# Editing an antibody Fv against a Bacteroidota DUF6966 protein

The target is a DUF6966 domain-containing protein from Bacteroidota, and the sequence used here may be just one domain of it. The site is a helical surface mixing charged and polar side chains with hydrophobic ones.

Target sequence: MTELQDKLIEELQNLTDLLDKYDVKNWSLTFSKIQKMIDNGDKRGIDSLKNVRGGMGSFTDLVICQINGHRIMKNEEDYANTELIRLGNLVFNTADKLNREINKNSA

Starting Fv, 229 residues: VH: EVKLLESGGGLVQPGGSQKLSCAASGFTFSEYFMSWVRQAPGKGLEWIGEIGRSGKYTNYTPSLKDKFIISRDNAKNTLYLQMSKVRSEDTALYYCARQLSAHSEYWGQGTTLTVSS VL: DIVMTQAAFSNPVTLGTSASISCRSSKSLDGQIFGILLYWYLQKPGQSPQLLIYQVSKRASGVPDRFSSSGSGTDFTLRISRVEAEDVGVYYCAQFSDGAYTFGGGTKLEIK

The predicted pose of the binder on its target:
């Protein structure tokens, strides 16, 4: 298991923990499935990460808030969404690095 | 109510090792990412790295990655910074901080490490 | 590594007037997928840093509305309207991208 692969698994765990805390079930399940793929060495997990980024209703449009039906107090929304940005950026940056490494055959 | 108290600084010889501690109280320590930040005399702030809630995830400034080890003991509400092969440029005030990325952020008062030449 | 550059703010300001502090990144921060994580801190003499602004333009809890911040790309600005005596200190910008926090060198604000 590569250093980047291990790092991605832990970053996905941090992201799913945040989503679980506020009961964001659909996305928590999605990233948990991707984490299992990465943990098993299934590189289709990286492709699945790319696919959550685009389009209307995508993960990049997620706002954790009561109005969207999430289990969160209003005074926690700024914390939760700031952390969502940070942890999301970490996951996708590491995934991009890992994808580049795999596709170039690490020459 | 939130309190972070760094300790373990002092005078150290070049090439030596040092372990800094940060005692946390007034919040549920295990629910927060923790960071170390240092400030050399008369200089700006430098992020050393962070540690995730369980202690399994660490993330460091790339140029410092091999010099520092961040760890935590959630049963003791304590954050640690292990340093090896210290040099004069490691002389600084070392802060621990809670959750740097959001408005729930809190900083300790720091502990000073002085590396004699 | 992304370098954050701050021009030294050497001119003392008169109480009650406005001040601006600039911060420039060595690389555009617009490329972050989920948003720009840019921060402003105040370090008063002898004190730990205090968060003023997060996520480019959001004020931290307890920070007066006379502090504001804006910017994109490589250029970010902290503005202080109606400067008060307790605003004296060193202002740092910081960013989180590419897996690391990086701080600017700081800009000292002085009162006439």
């Amino acid at each position: 298991m590569t250093e980047l692969q291990d790092k991605l698994i832990e970053e996905l765990q941090n992201l799913t923990d945040l989503l679980d805390k506020y009961d964001v079930k659909n996305w928590s399940l999605t990233f948990s499935k991707i984490q299992k793929m990465i943990d098993n060495g299934d590189k289709r997990g990286i492709d699945s990460l790319k696919n959550v980024r685009g389009g209307m209703g995508s993960f990049t449009d997620l706002v954790i808030c009561q109005i969207n039906g999430h289990r969160i107090m209003k005074n926690e929304e700024d914390y939760a969404n700031t952390e969502l940005i940070r942890l999301g950026n970490l996951v996708f940056n590491t995934a991009d690095k890992l994808n580049r490494e795999i596709n170039k055959n690490s020459a | 109510e939130v309190k972070l108290l760094e300790s373990g600084g002092g005078l150290v010889q070049p090439g030596g090792s040092q372990k800094l501690s940060c005692a946390a109280s007034g919040f549920t320590f295990s629910e927060y990412f923790m960071s170390w930040v240092r400030q050399a005399p008369g200089k700006g702030l430098e992020w050393i790295g962070e540690i995730g809630r369980s202690g399994k995830y660490t993330n460091y400034t790339p140029s410092l990655k091999d010099k520092f080890i961040i760890s935590r003991d959630n049963a003791k509400n304590t954050l640690y910074l292990q340093m090896s092969k210290v040099r004069s440029e490691d002389t600084a005030l070392y802060y621990c901080a809670r959750q740097l990325s959001a408005h729930s952020e809190y900083w300790g008062q720091g502990t000073t490490l002085t590396v004699s030449s | 590594d992304i370098v954050m550059t701050q021009a030294a703010f050497s001119n003392p300001v008169t109480l009650g007037t406005s001040a601006s502090i600039s911060c420039r990144s060595s690389k555009s921060l617009d490329g972050q997928i989920f948003g720009i994580l840019l921060y402003w801190y105040l370090q008063k003499p002898g004190q730990s840093p205090q968060l003023l602004i997060y996520q480019v333009s959001k004020r931290a809890s307890g920070v007066p509305d006379r502090f504001s911040s804006s910017g994109s790309g490589t250029d970010f600005t902290l503005r202080i309207s109606r400067v008060e005596a307790e605003d004296v200190g060193v202002y740092y910008c910081a960013q989180f991208s590419d897996g690391a926090y990086t701080f600017g060198g700081g800009t000292k604000l002085e009162i006439k």

Numbering runs sequentially along each chain, and antibody residues are marked VH or VL. All structures and binding effects here are computed estimates that have not been tested experimentally. A script chose the edits, and each mutant was made from and compared with the baseline, meaning the best design up to that point.

## Serine in place of VL Gly99

Serine in place of VL Gly99 made predicted binding much weaker. This CDR-L3 glycine only grazed target Leu90, and the mutant could not be placed reliably on the target. So slight a contact does not explain the loss, though the loop may need glycine's backbone freedom or lack room for a side chain.

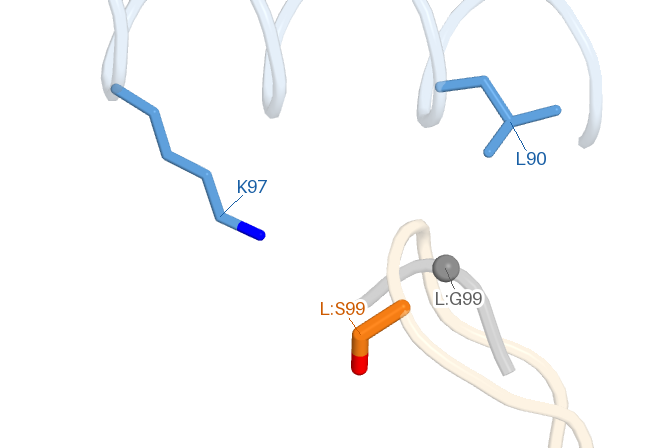
Serine in place of VL Gly99, overlaid on the baseline pose by target Leu90 and Lys97, with the old side chain gray, the new one orange and target residues blue. Each close-up shows one of several predicted models, with close polar atoms joined by dashes; the discussion ignores those that don't recur across predictions.

## Lysine in place of VH Tyr57

Lysine in place of VH Tyr57 was predicted to impair binding severely. The CDR-H2 tyrosine had packed against target Glu10 and Glu11 and hydrogen-bonded to Glu11, whereas the mutant had no dependable binding mode. Lysine looks attractive beside glutamates, but it may have packed poorly, and target Lys7 was close enough that repulsion was possible.

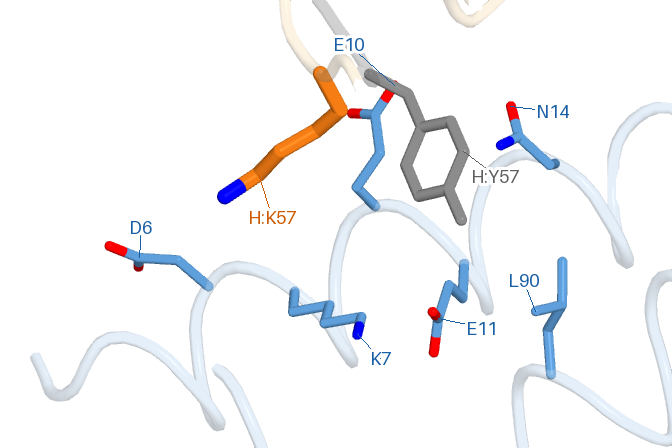
Lysine in place of VH Tyr57, with target Lys7, Glu10, Glu11 and Asn14.

## Methionine in place of VL Leu37

With methionine in place of VL Leu37, predicted binding was far weaker. The leucine, in CDR-L1, had rested against target Ile85 and Arg86; with methionine, the Fv's position became uncertain. Both residues are hydrophobic, so leucine's branched, less flexible shape probably mattered.

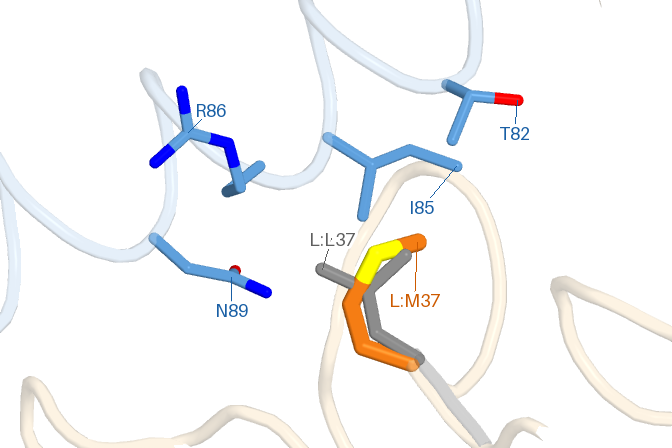
Methionine in place of VL Leu37, superimposed on the baseline pose near target Ile85 and Arg86.

## Aspartate in place of VL Gly35

Aspartate in place of VL Gly35 was predicted to diminish binding sharply. The backbone of this CDR-L1 glycine had hydrogen-bonded to target Asn89, and no convincing complex emerged for the mutant. A charged side chain may have kept the loop from approaching so closely.

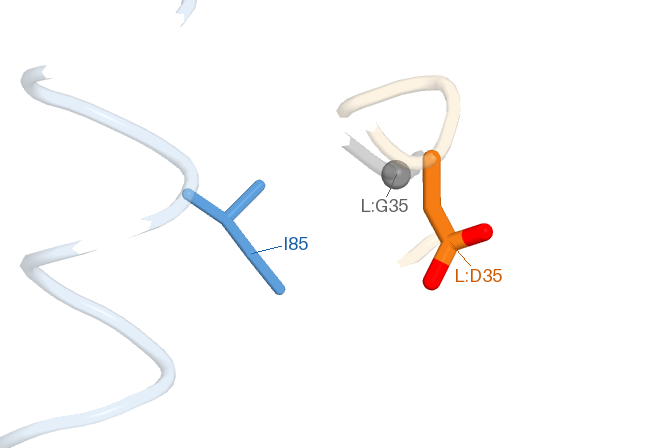
Aspartate in place of VL Gly35, with target Ile85.

## Phenylalanine in place of VH Arg53

Phenylalanine in place of VH Arg53 gave stronger predicted binding. The CDR-H2 arginine had hardly reached target Asp17, while the ring packed against target Asn14, Asp17 and Leu87. Nearby, VH Glu31 gained packing on target Lys21 and a backbone hydrogen bond to target Tyr79, which VH Tyr32 now also touched. VH Ser101 lost its hydrogen bond to target Arg86.

Despite the nearby aspartate, this spot seemed to offer more to a broad hydrophobic group than to a positive charge. The mutant became the baseline.

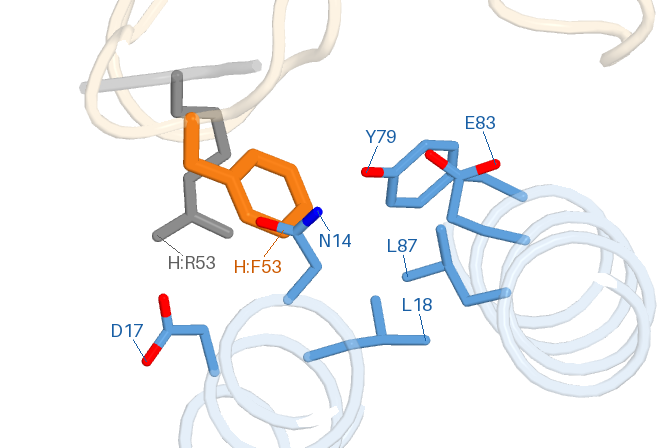
Phenylalanine in place of VH Arg53, with target Asn14, Asp17, Leu18 and Leu87.

## Tryptophan in place of VL Gly99

Predicted binding was much weaker with tryptophan in place of VL Gly99. Where glycine had just brushed target Leu90, the indole packed on target Lys7, Leu90, Asn93, Thr94 and Lys97 and hydrogen-bonded to Thr94. However, the salt bridge from VL Asp98 to target Lys97 disappeared, as did hydrogen bonds from VH Tyr57 to target Glu11 and from VH Glu31 to target Tyr79.

Added local contact thus came with losses across the interface. Since small serine also fared badly, the position probably depends on glycine itself.

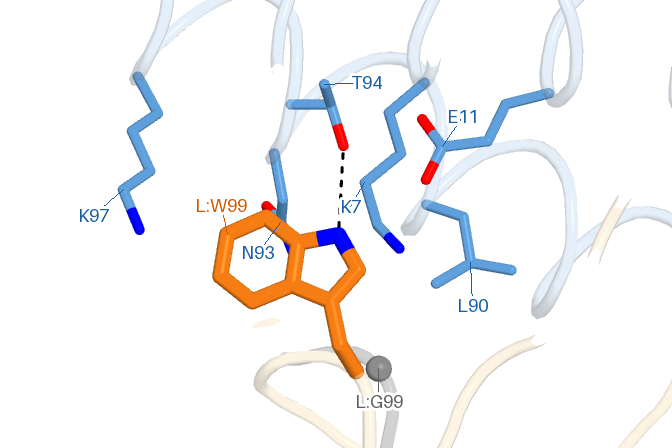
Tryptophan in place of VL Gly99, with target Lys7, Leu90, Asn93, Thr94 and Lys97.

## Glycine in place of VL Leu37

Glycine in place of VL Leu37 was predicted to impair binding greatly. It removed the side chain that lay on target Ile85 and Arg86, and the modelled complex became unreliable. Together with the methionine result, this suggests a need for both hydrophobic bulk and a particular shape.

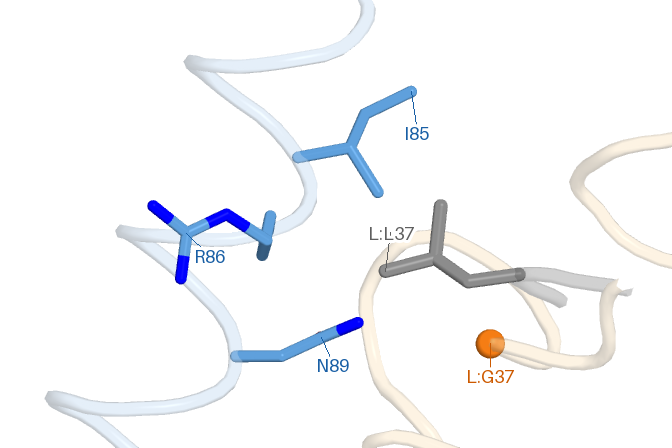
Glycine in place of VL Leu37, with target Ile85, Arg86 and Asn89.

## Valine in place of VH Asn59, aspartate in place of VL Gly35

Valine in place of VH Asn59, combined with aspartate in place of VL Gly35, left predicted binding far weaker. In CDR-H2, the asparagine's marginal contact with target Lys7 gave way to no consistent contact. The aspartate only skimmed target Ile85 and Asn89, without glycine's backbone hydrogen bond to Asn89. VH Tyr57 also lost its hydrogen bond to target Glu11.

The aspartate had already done badly alone and could account for this result, so valine's own effect remained unclear.

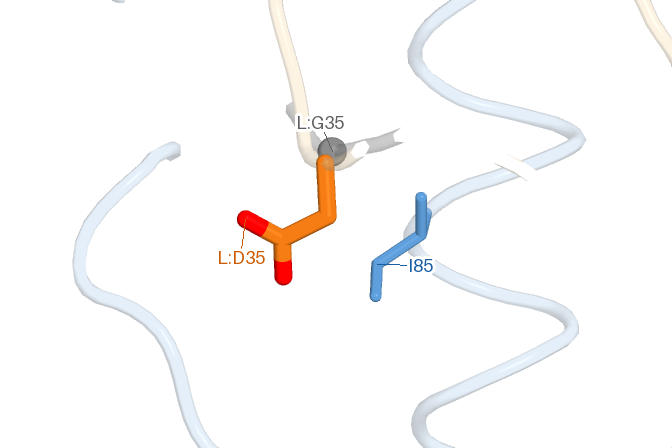
Aspartate in place of VL Gly35 in the double mutant, with target Ile85.

## Isoleucine in place of VH Ser104

Isoleucine in place of VH Ser104 was predicted to diminish binding substantially. The serine made only a glancing contact with target Tyr79, yet the mutant found no well-defined position on the target. The contacts leave this unexplained; a β-branched side chain may have distorted CDR-H3.

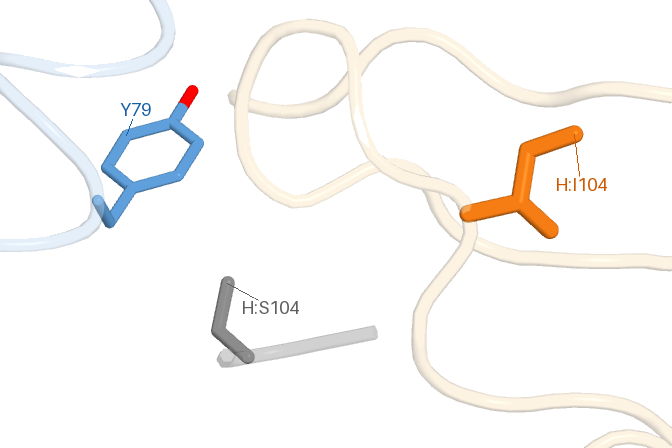
Isoleucine in place of VH Ser104, laid over the baseline pose beside target Tyr79.

## Proline in place of VL Ile33

Proline in place of VL Ile33 was predicted to boost binding. The CDR-L1 isoleucine had packed on target Arg53 and Phe92, with a backbone hydrogen bond to target Asn89. Proline packed on target Asn89, Phe92 and Asn93, and its backbone bonded to target Arg53 instead. VL Gln32 switched its hydrogen bond from target Asn89 to Asn93, VL Phe34 reached target Arg53, and VH Lys56 met target Glu10.

Proline's ring restricts the backbone and may have held the loop in a shape suited to this helix. The edit joined VH Phe53 in the baseline.

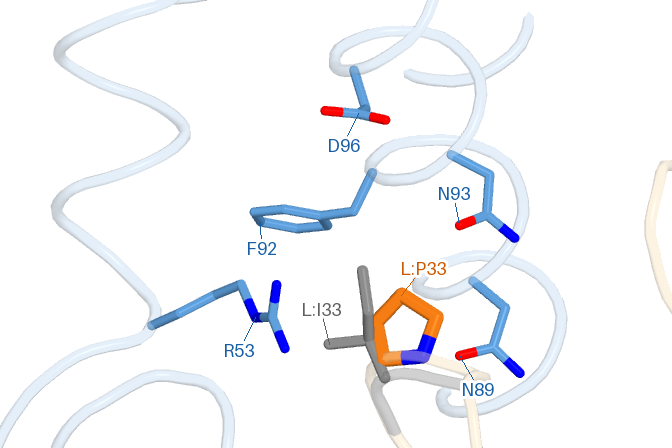
Proline in place of VL Ile33, with target Arg53, Asn89, Phe92 and Asn93.

## Isoleucine in place of VH Phe53

Isoleucine in place of VH Phe53 made predicted binding much weaker. It kept the packing on target Asp17 but lost Asn14 and Leu87. VH Phe33 also left target Leu87, and VH Lys56 and Tyr57 stopped packing on target Glu10. Gains elsewhere, including a hydrogen bond from VH Ser101 to target Glu83, did not compensate. Hydrophobicity alone was apparently insufficient without the ring's reach and flat face.

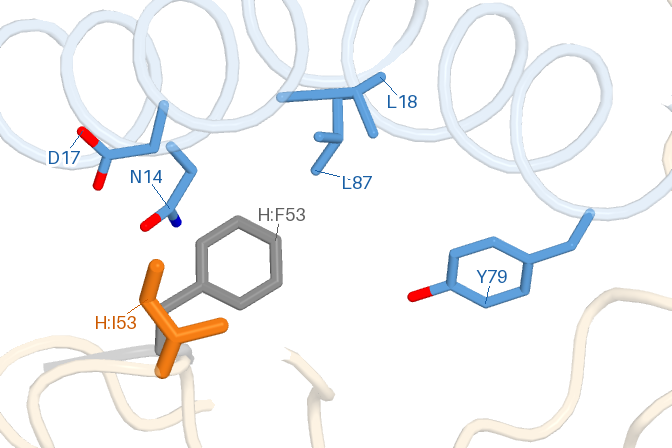
Isoleucine in place of VH Phe53, with target Asn14, Asp17, Leu18 and Leu87.

## Glutamate in place of VH Ser101

Glutamate in place of VH Ser101 was predicted to impair binding. The CDR-H3 serine lightly touched target Tyr79, while glutamate packed on target Thr82 and brought its negative charge near target Glu83. VH Ala102 gained contact with target Tyr79, but VL Tyr54 lost target Thr82 and VH Lys56 lost target Glu10. Repulsion between the carboxylates was a likely contributor.

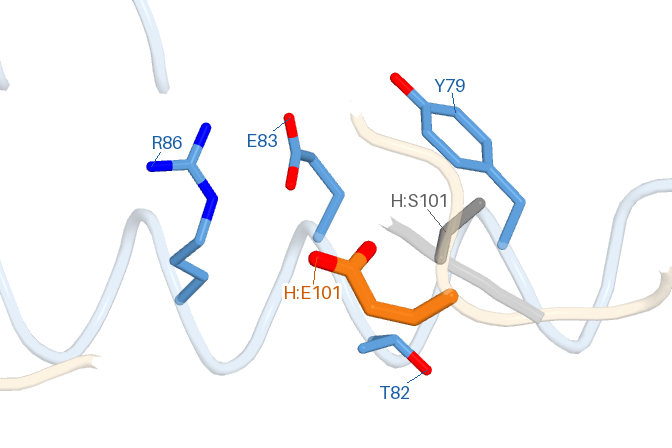
Glutamate in place of VH Ser101, with target Tyr79, Thr82, Glu83 and Arg86.

## Leucine in place of VH Tyr57 and VL Phe34

Predicted binding was stronger with leucine in place of both VH Tyr57 and VL Phe34. VH Leu57 gave up tyrosine's hydrogen bond to target Glu11 and its contact with target Leu90, but kept packing on Glu10 and Glu11 and added Lys7 and Asn14. Backbone hydrogen bonds appeared from VH Phe53 to target Asn14 and from VH Thr58 to target Lys7.

In CDR-L1, VL Leu34 retained the packing on target Phe59, Thr60, Ile85, Gly88 and Phe92 and the backbone hydrogen bond to Asn89. It no longer packed on target Asn89 or Arg53, though VL Pro33 now lay against the latter. VL Tyr54 lost contact with target Thr82.

The smaller side chains may have let the loops settle closer. Neither edit was tried alone, so the credit belongs to the pair, and both entered the baseline.

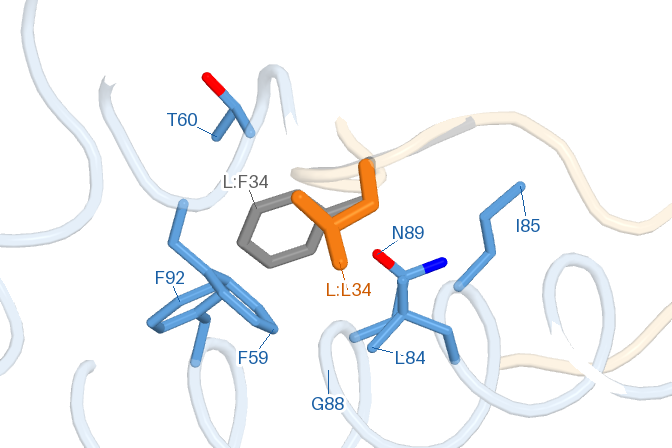
Leucine in place of VL Phe34, with target Phe59, Thr60, Ile85, Gly88, Asn89 and Phe92.

## Proline in place of VH Leu57, tyrosine in place of VH Asn59

Proline in place of VH Leu57, together with tyrosine in place of VH Asn59, was predicted to diminish binding. Proline kept only the contact with target Glu10. Tyrosine traded asparagine's hydrogen bond to target Lys7 for one to Glu11, and packed on Glu11 and Leu90. VH Lys56 gained a backbone hydrogen bond to target Asn14. Losing leucine's broad packing may have outweighed these gains, but the edits' effects could not be separated.

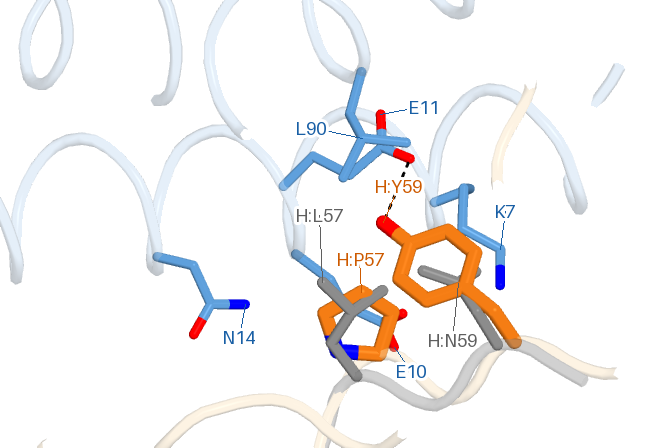
Proline in place of VH Leu57 and tyrosine in place of VH Asn59, with target Lys7, Glu10, Glu11, Asn14 and Leu90.

## Phenylalanine in place of VL Tyr54

Phenylalanine in place of VL Tyr54 left predicted binding essentially unchanged. This framework position still packed on target Asp78 but lost its hydrogen bond to it. The bond probably contributed little, as is common when water can replace a partner. The baseline kept tyrosine.

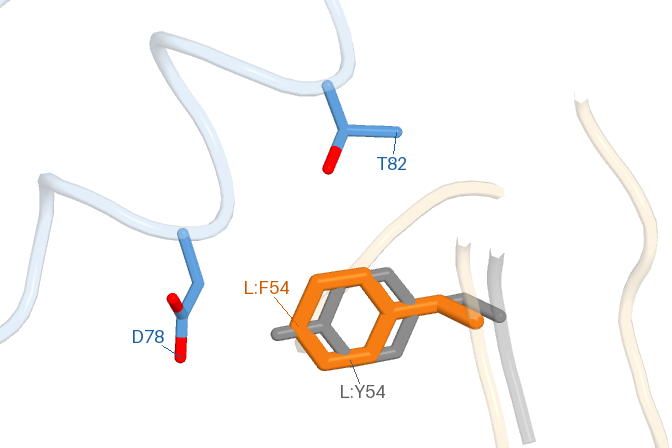
Phenylalanine in place of VL Tyr54, with target Asp78 and Thr82.

## The resulting design

The best design overall carried VH Phe53, VH Leu57, VL Pro33 and VL Leu34. Its interface was modelled with confidence, and its predicted binding was much stronger than that of the starting Fv.

Final sequence: VH: EVKLLESGGGLVQPGGSQKLSCAASGFTFSEYFMSWVRQAPGKGLEWIGEIGFSGKLTNYTPSLKDKFIISRDNAKNTLYLQMSKVRSEDTALYYCARQLSAHSEYWGQGTTLTVSS VL: DIVMTQAAFSNPVTLGTSASISCRSSKSLDGQPLGILLYWYLQKPGQSPQLLIYQVSKRASGVPDRFSSSGSGTDFTLRISRVEAEDVGVYYCAQFSDGAYTFGGGTKLEIK

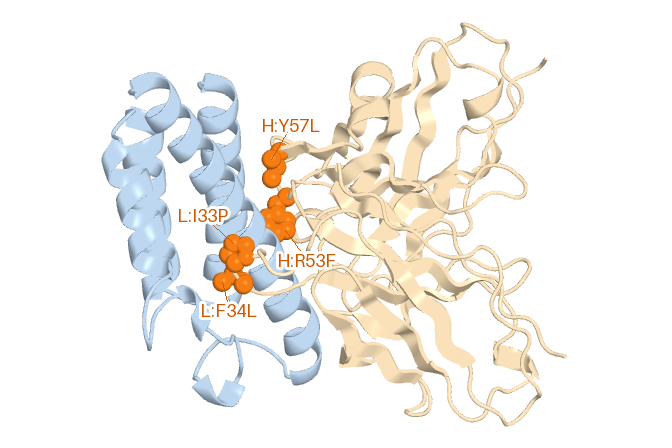
The whole final complex, with the target pale blue, the Fv pale orange and side chains that differ from the start as orange spheres.

## What this target wants from a binder

In VH, the predictions favored an aromatic ring at position 53, spanning target Asn14, Asp17, Leu18 and Leu87, and an uncharged side chain packing along target Lys7 to Asn14 at position 57. In VL, they favored proline at 33, a hydrophobic residue at 34 against target Phe59, Ile85 and Phe92, glycine at 35 bonding to target Asn89, and leucine at 37. The leucines at VH 57 and VL 34 were supported only as a pair.

Target Arg86 stayed central in the models, forming a salt bridge with VH Glu50 and packing with VH Phe33, VL Leu37 and VL Phe96, although of these only Leu37 was edited. The hydroxyl of VL Tyr54 appeared dispensable.

The predictions argued against replacing VL Gly99 or Leu37, placing acids at VL 35 or VH 101, and using lysine at VH 57 or isoleucine at VH 53 or 104. Overall, they favored closely fitting nonpolar side chains and preserved backbone hydrogen bonds over added charge.